Designing an antibody against a Bacillota putative phosphatase domain

The surface this antibody Fv covers is a patch of helices and adjoining loops, mixing aromatic, aliphatic and charged side chains. It belongs to the putative phosphatase C-terminal domain of a histone macro H2A1-like protein from Bacillota. Every structure and outcome here is a model's prediction, not an experimental finding.

Target sequence: MDYKPSKTTALAFAFALELDVDETKDFIGRAGFALSHSSKFDVIVEYFLVNRNYDVFELNEVLFAFDQPLIGA

Starting design: VH: EVKLLESGPGLVQPSQTLSLTCTVSGFSLSNAAMSWVRQPPGKGLEWIAAIFVIGLTFYNSALKSRLSINRDTSKSQVFLKMNSLQTEDTAIYFCTREATLYDSNYWGPGTMVTVSS VL: DIQMTQSPPSLSASLGDKVTITCQASQDVDKNVAWYQQKPGKAPRQLIRYASTLQLGTPSRFSGSGSGRDFSFSISNVASEDIASYYCLQTEGDDTFGAGTKLEIK

Predicted complex (target, then binder):
Amino acid sequence: MDYKPSKTTALAFAFALELDVDETKDFIGRAGFALSHSSKFDVIVEYFLVNRNYDVFELNEVLFAFDQPLIGA
Amino acid sequence: EVKLLESGPGLVQPSQTLSLTCTVSGFSLSNAAMSWVRQPPGKGLEWIAAIFVIGLTFYNSALKSRLSINRDTSKSQVFLKMNSLQTEDTAIYFCTREATLYDSNYWGPGTMVTVSS
Amino acid sequence: DIQMTQSPPSLSASLGDKVTITCQASQDVDKNVAWYQQKPGKAPRQLIRYASTLQLGTPSRFSGSGSGRDFSFSISNVASEDIASYYCLQTEGDDTFGAGTKLEIK
Repeated sequence: MDYKPSKTTALAFAFALELDVDETKDFIGRAGFALSHSSKFDVIVEYFLVNRNYDVFELNEVLFAFDQPLIGA
Repeated sequence: EVKLLESGPGLVQPSQTLSLTCTVSGFSLSNAAMSWVRQPPGKGLEWIAAIFVIGLTFYNSALKSRLSINRDTSKSQVFLKMNSLQTEDTAIYFCTREATLYDSNYWGPGTMVTVSS
Repeated sequence: DIQMTQSPPSLSASLGDKVTITCQASQDVDKNVAWYQQKPGKAPRQLIRYASTLQLGTPSRFSGSGSGRDFSFSISNVASEDIASYYCLQTEGDDTFGAGTKLEIK
């Protein structure tokens, strides 16, 4: 049985492993996901990765403020 | 108590630059997402720009070349600058703090900007 | 830009009615839609985020649903305090509002 995580689950792993932007894109790309500059969720996630800020609670505060889905919800 | 208050010039001429200030109290800007929304008289809402902590900004793509949003956390102020004003930019301009995990969104009363020769 | 086509542009309802407003997105926005209420002469207020999640203080007679491109907002048991314009907002890309729906009581 093949397991395929959701994008938010894959990103939660990327943050827990403290992957950089390129490692994160490669990691989630294996599950068929990408980060797009036209997606507000993805722009916010990339901002945190570029700044090496792996605090998921702080990330979720920002995601909530912009009416986005949360990581780990 | 959360309060937001917009201030601006009221009347401006076409081609000039609009400068708006939103002064806030009852919360820290360092942890808040702030937006500007405008509403032409008798018409619907138009989102303009947003700013979050430390330079995460979003702009309405149709207006982006004319816009700049900034903040000064020490003064509890958010600023909107819009260049090359036209009569179509006449609107009530609202400042808003987006909802948080602990609190609802808040809007200022808005400030009327009239662009007329 | 993602466009939101909101309908109807106006509604007339009796007290106690159920009313429904729809928005269609020009592309898939997942569940990234919010609904705002603006009473006459007042600033807007967010009622619903993420298609169906009621904001703090939103009465339970308000509801939202939808995913992808098609979204609905309903008011059960319409009351006089519900006289307002209602706007959808997509938050997948740069925020864009629908054109609004004016609710009146007949």

Numbering is sequential along each chain. Binder residues carry HC (heavy chain) or LC (light chain), and unprefixed residues are the target's. Each variant is built on and compared with the incumbent, the best design so far.

1. What are HC I54L and LC Y50T likely to do to binding? Likely diminish it. HC L54 keeps the backbone hydrogen bond to Y47 and adds packing there, but LC T50 gives up the tyrosine's contact with P69. Losing that broad ring may outweigh the gain.

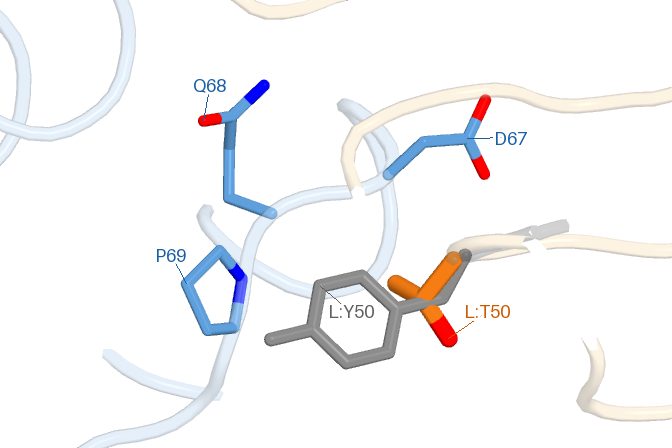
LC Y50T beside target D67, Q68 and P69; in close-ups, old side chains are gray, new ones orange and target residues blue. Throughout, dashed lines are the polar contacts of just the one model drawn; some don't hold up in repeat predictions, and the text doesn't count them.

2. Should HC F58Y and LC T91V go into affinity maturation? No; they are predicted to undermine binding badly, leaving no reliable docking. In the incumbent, HC F58 lies against K40, V43, I44 and F66, while LC T91 hydrogen-bonds to the D67 backbone. Adding a hydroxyl at the first site or removing one at the second could be responsible.

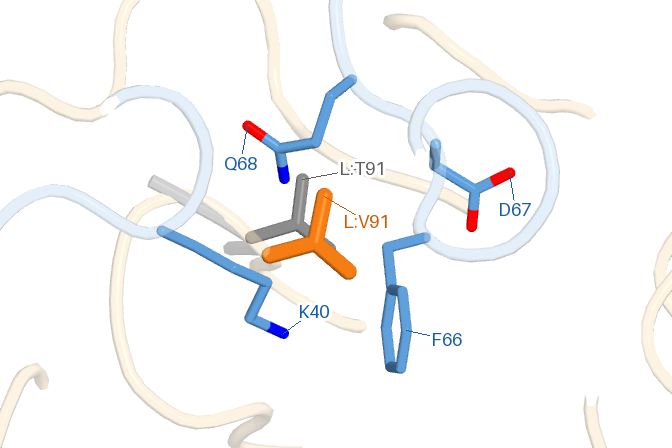
LC T91V with target K40, F66, D67 and Q68.

3. Do HC A33G, I54L, T100G and Y102F strengthen the hold? No, predicted binding gets much weaker. HC G33 loses alanine's contact with F66, despite added contacts from HC L54 to Y47 and LC T91 to Q68. HC positions 100 and 102 were marginal contacts already, though the new glycines may loosen their loops.

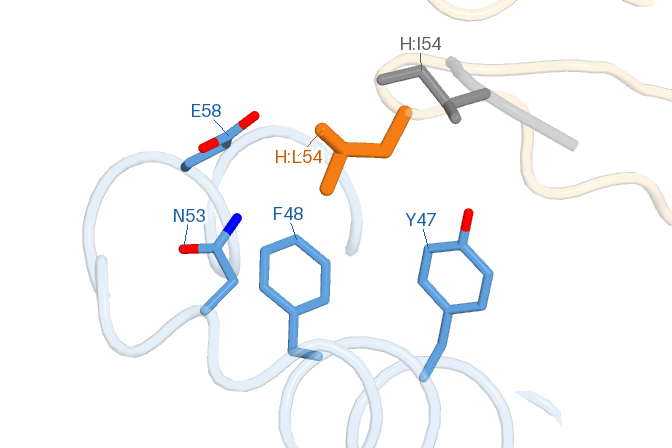
HC I54L with target Y47, F48, N53 and E58.

4. Would you expect HC I54L, F58V and E98L with LC R49Y to loosen the hold? Yes, greatly; the modelled placement becomes uncertain. Tyrosine cannot reproduce the salt bridge from LC R49 to D67, and valine offers less surface than HC F58. Either might outweigh removing the negative charge of HC E98 near D67.

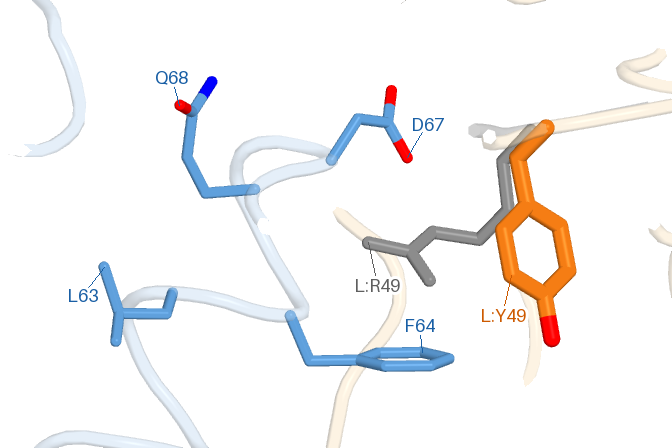
LC R49Y, overlaid on the earlier pose, with target L63, F64, D67 and Q68.

5. If we swap in HC E98D and LC T91N, does the binder hold on differently? Yes, its predicted hold is far poorer, with no trustworthy arrangement. Aspartate keeps the charge but may not reach A65 as HC E98 does, and asparagine may fit poorly where LC T91 meets D67 and Q68.

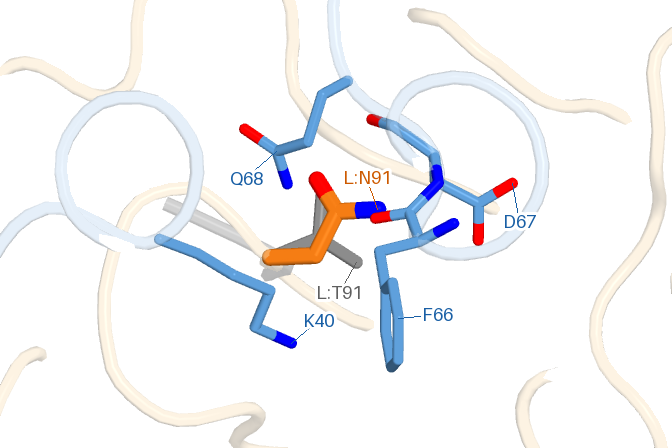
LC T91N, overlaid on the earlier pose, with target K40, F66, D67 and Q68.

6. What are HC A50L and LC G93D likely to do to binding? Likely diminish it sharply, with no convincing complex. HC A50 already touches F66, so leucine may crowd it. LC G93 only skirts S38 and K40, where aspartate could restrict the loop's shape.

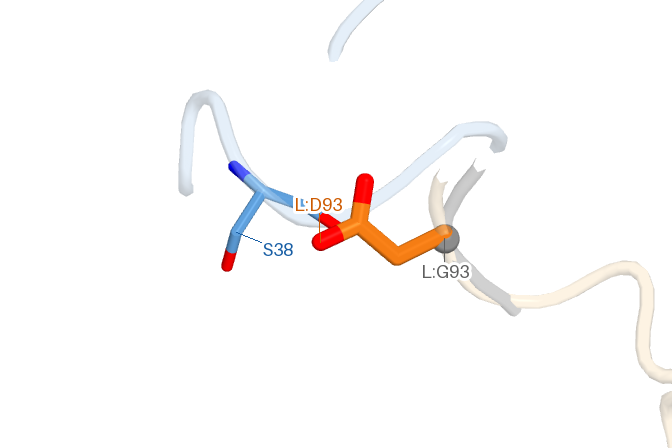
LC G93D, overlaid on the earlier pose, near target S38.

7. Should HC L56I and F58Y with LC T91E and D95W go forward? No; they seem to undermine binding severely, and the predicted docking is unreliable. Tryptophan forfeits the salt bridge from LC D95 to K40, while glutamate could repel D67. The HC substitutions also alter side chains lying against I44, so blame cannot be assigned.

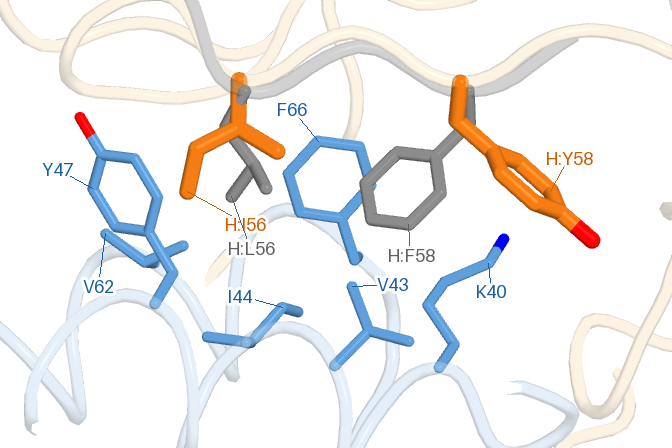
HC F58Y and L56I, overlaid on the earlier pose, with target K40, V43, I44, Y47, V62 and F66.

8. Do HC Y102R and LC R49V strengthen the hold? No, computed binding weakens. HC position 102 still just grazes F57. LC V49 touches D67 but loses the salt bridge, the F64 packing and the Q68 backbone bond. LC Q46 also releases D67, and new hydrogen bonds from LC N32, Y50 and T91 apparently do not compensate.

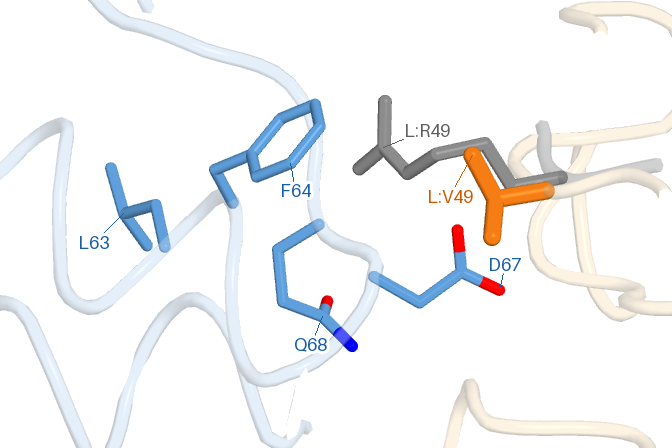
LC R49V with target L63, F64, D67 and Q68.

9. Would you expect HC F52S and I54V to loosen the hold? No, they are predicted to tighten it. HC S52 retains F66 but leaves V62, while HC V54 keeps its backbone bond to Y47 and now nestles against Y47, F48, E58 and V62. HC E98 also no longer sits close to D67. Smaller side chains may let the loop settle closer. This variant becomes the incumbent.

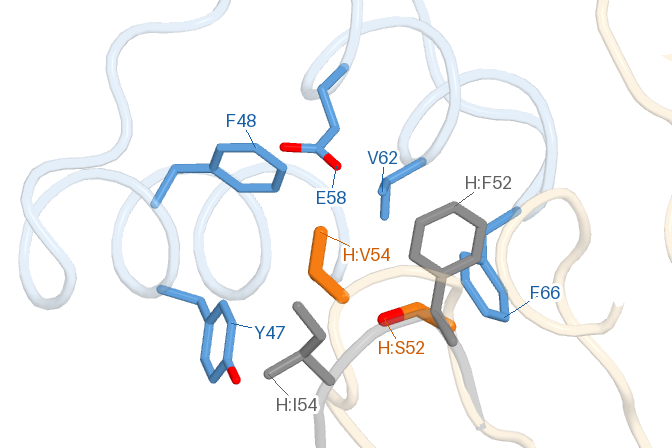
HC I54V and F52S, with the old binder overlaid on the new pose, beside target Y47, F48, E58, V62 and F66.

10. If we swap in HC F58A and Y102L with LC G93F and D95S, does the hold change? Yes, the modelled hold is much weaker. HC A58 abandons K40, V43 and I44 and scarcely reaches F66, which HC A33 also loses. LC S95 reduces the K40 salt bridge to a hydrogen bond. Gains elsewhere, including LC F93 against S38, seem insufficient.

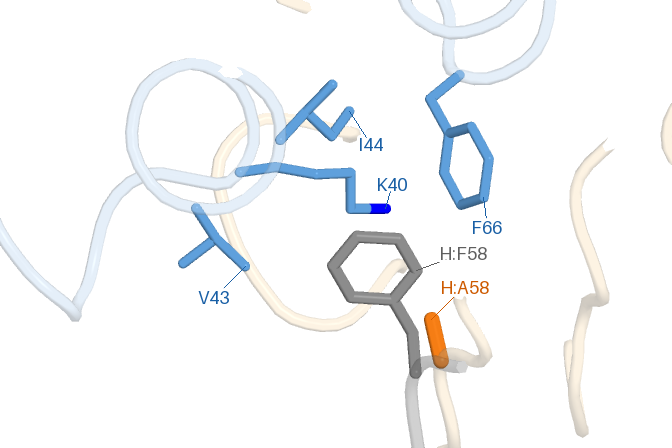
HC F58A with target K40, V43, I44 and F66.

11. What are HC F58L, L101Y and N105P with LC N32L likely to do to binding? Likely enhance it. HC Y101 keeps leucine's contacts with F57, E61 and F64 and adds a hydrogen bond to the N60 backbone. LC L32 rests on Q68 and P69, which asparagine only brushed. HC L58 still covers K40 and F66, though not V43 or I44, and HC P105 makes no steady contact. No single substitution can be credited, and all pass into the new incumbent.

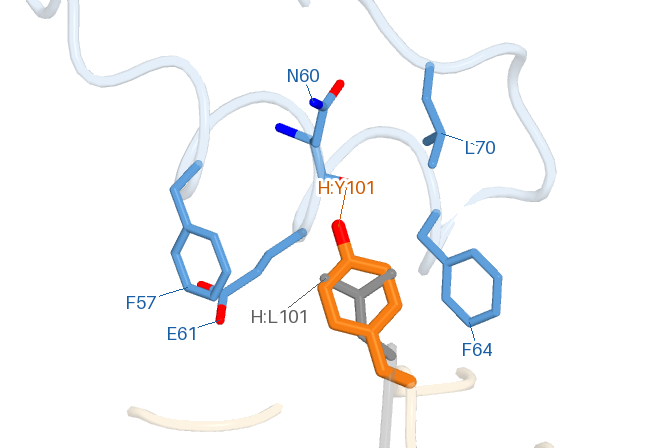
HC L101Y with target F57, N60, E61, F64 and L70.

12. Should HC G55K, L58I and T100S with LC T91L go into affinity maturation? No; predicted binding suffers heavily. HC I58 loses F66 and barely reaches K40, suggesting that branching matters here. LC L91, lacking a hydroxyl, loses the D67 backbone bond. HC positions 55 and 100 remain peripheral.

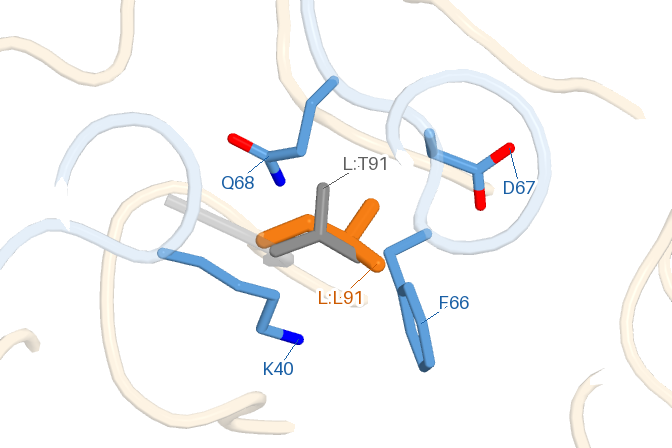
LC T91L with target K40, F66, D67 and Q68.

13. Do HC G55D and L58E strengthen the hold? No, predicted binding declines. HC E58 gives up leucine's packing on K40 and F66 and forms no salt bridge with the lysine, suggesting this site values nonpolar contact. HC D55, like glycine, only brushes Y47.

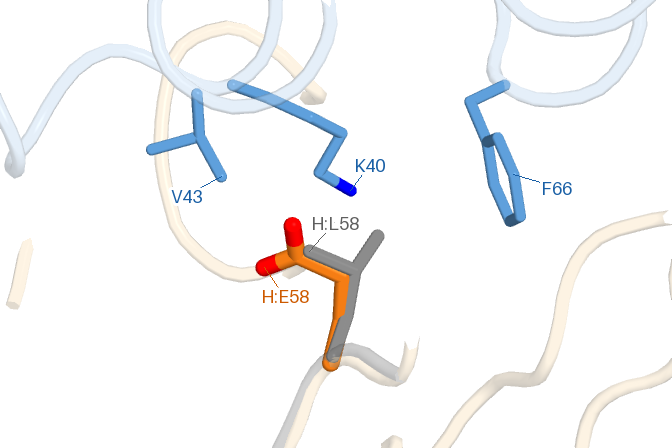
HC L58E with target K40, V43 and F66.

14. Would you expect HC A33Q and A99D with LC A34E and T91S to loosen the hold? Yes, considerably, in the prediction. HC Q33 adds packing on V62 and A65, but HC D99 and LC E34 both bring negative charge close to D67, probably repelling it. LC S91 bonds to Q68 while losing threonine's contacts with D67.

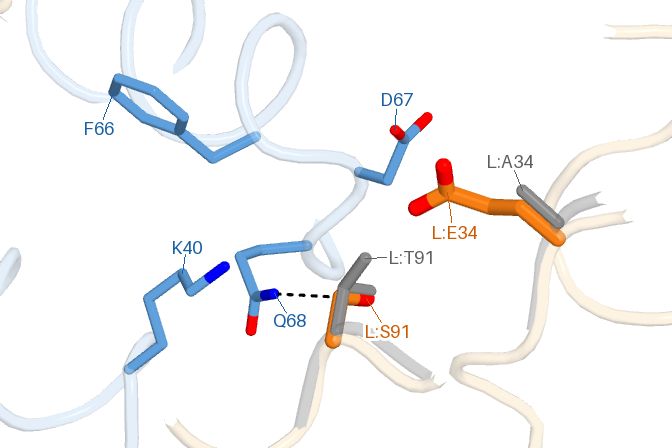
LC T91S and A34E with target K40, F66, D67 and Q68.

15. If we swap in LC R49K and Y50F, does the hold change? Not really; predicted binding is about the same, and the incumbent stays. LC K49 preserves the D67 salt bridge but loses F64. LC F50 still lies on D67 and Q68, without the hydrogen bond to the Q68 backbone. The charge and the ring appear to be what matter.

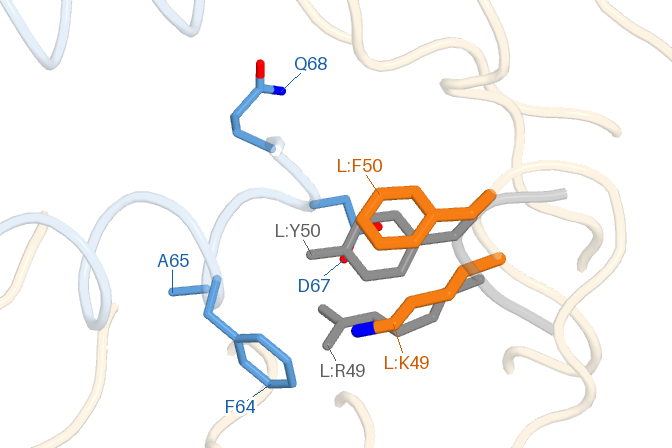
LC Y50F and R49K with target F64, A65, D67 and Q68.

16. What are HC S52Y and LC Y50N likely to do to binding? Likely diminish it. HC Y52 trades F66 for V62 and a hydrogen bond to E58, while HC V54 loses Y47 and F48, perhaps displaced by the ring. LC N50 loses tyrosine's contacts with D67 and Q68.

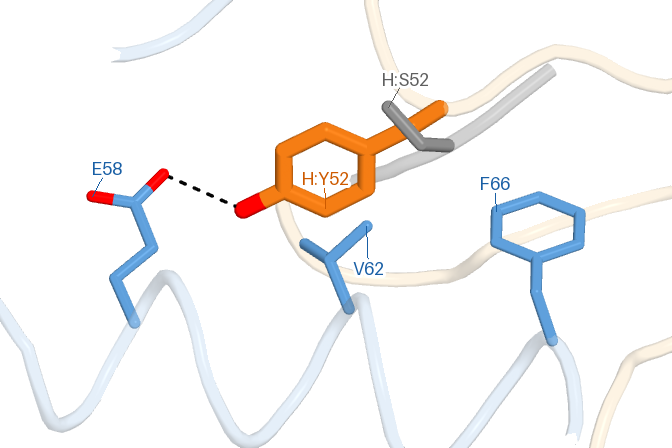
HC S52Y with target E58, V62 and F66.

17. Should HC L58K and LC Y50S go forward? No; they are expected to undermine binding substantially. HC K58 loses F66 and lies against the similarly charged K40. LC S50 makes no steady contact, and the bond from LC T91 to the D67 backbone disappears too, suggesting a wider disturbance.

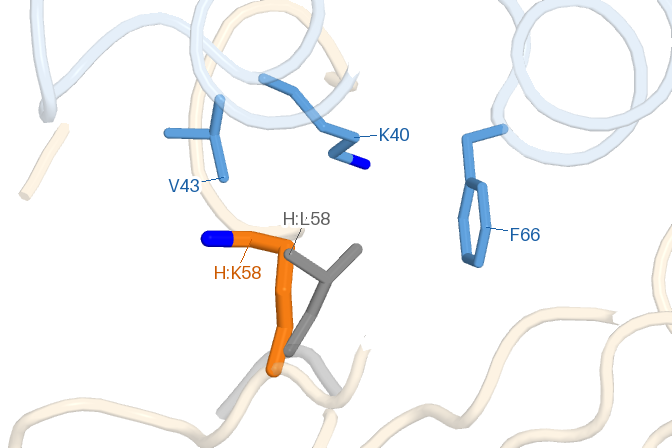
HC L58K with target K40, V43 and F66.

The best design is variant 11, carrying HC F52S, I54V, F58L, L101Y and N105P with LC N32L. It is predicted to bind far better than the start, through a confidently modelled interface.

Final design: VH: EVKLLESGPGLVQPSQTLSLTCTVSGFSLSNAAMSWVRQPPGKGLEWIAAISVVGLTLYNSALKSRLSINRDTSKSQVFLKMNSLQTEDTAIYFCTREATYYDSPYWGPGTMVTVSS VL: DIQMTQSPPSLSASLGDKVTITCQASQDVDKLVAWYQQKPGKAPRQLIRYASTLQLGTPSRFSGSGSGRDFSFSISNVASEDIASYYCLQTEGDDTFGAGTKLEIK

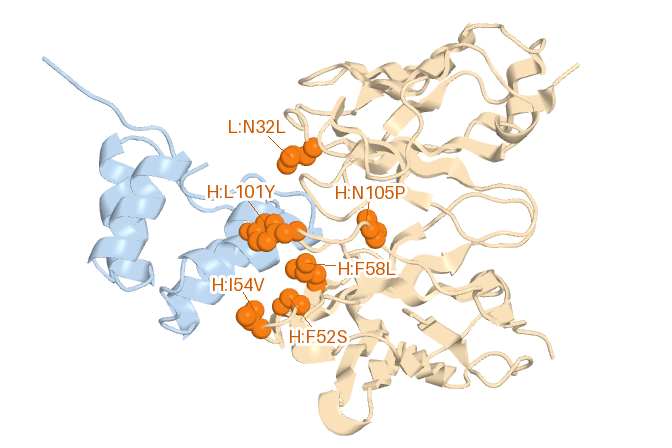
The final complex, with the target pale blue, the binder pale orange and side chains that differ from the start as orange spheres.

What does this target want? Since substitutions always come in groups, preferences at individual positions are inferences. Around F66, the predictions favor small side chains at HC 33, 50 and 52, with leucine or phenylalanine at HC 58. They favor HC V54 and L56 against Y47, HC Y101 across F57, E61 and F64, and LC L32 over Q68 and P69.

Along the target's D67 loop, they favor a positive charge at LC 49, an aromatic ring at LC 50 and threonine at LC 91. K40 is met by a salt bridge from LC D95 and backbone bonds from LC E92 and G93. The predictions argue against new acidic residues near D67, charged or very small side chains at HC 58, bulk at HC 52, and losing either the LC 50 ring or the LC 91 threonine.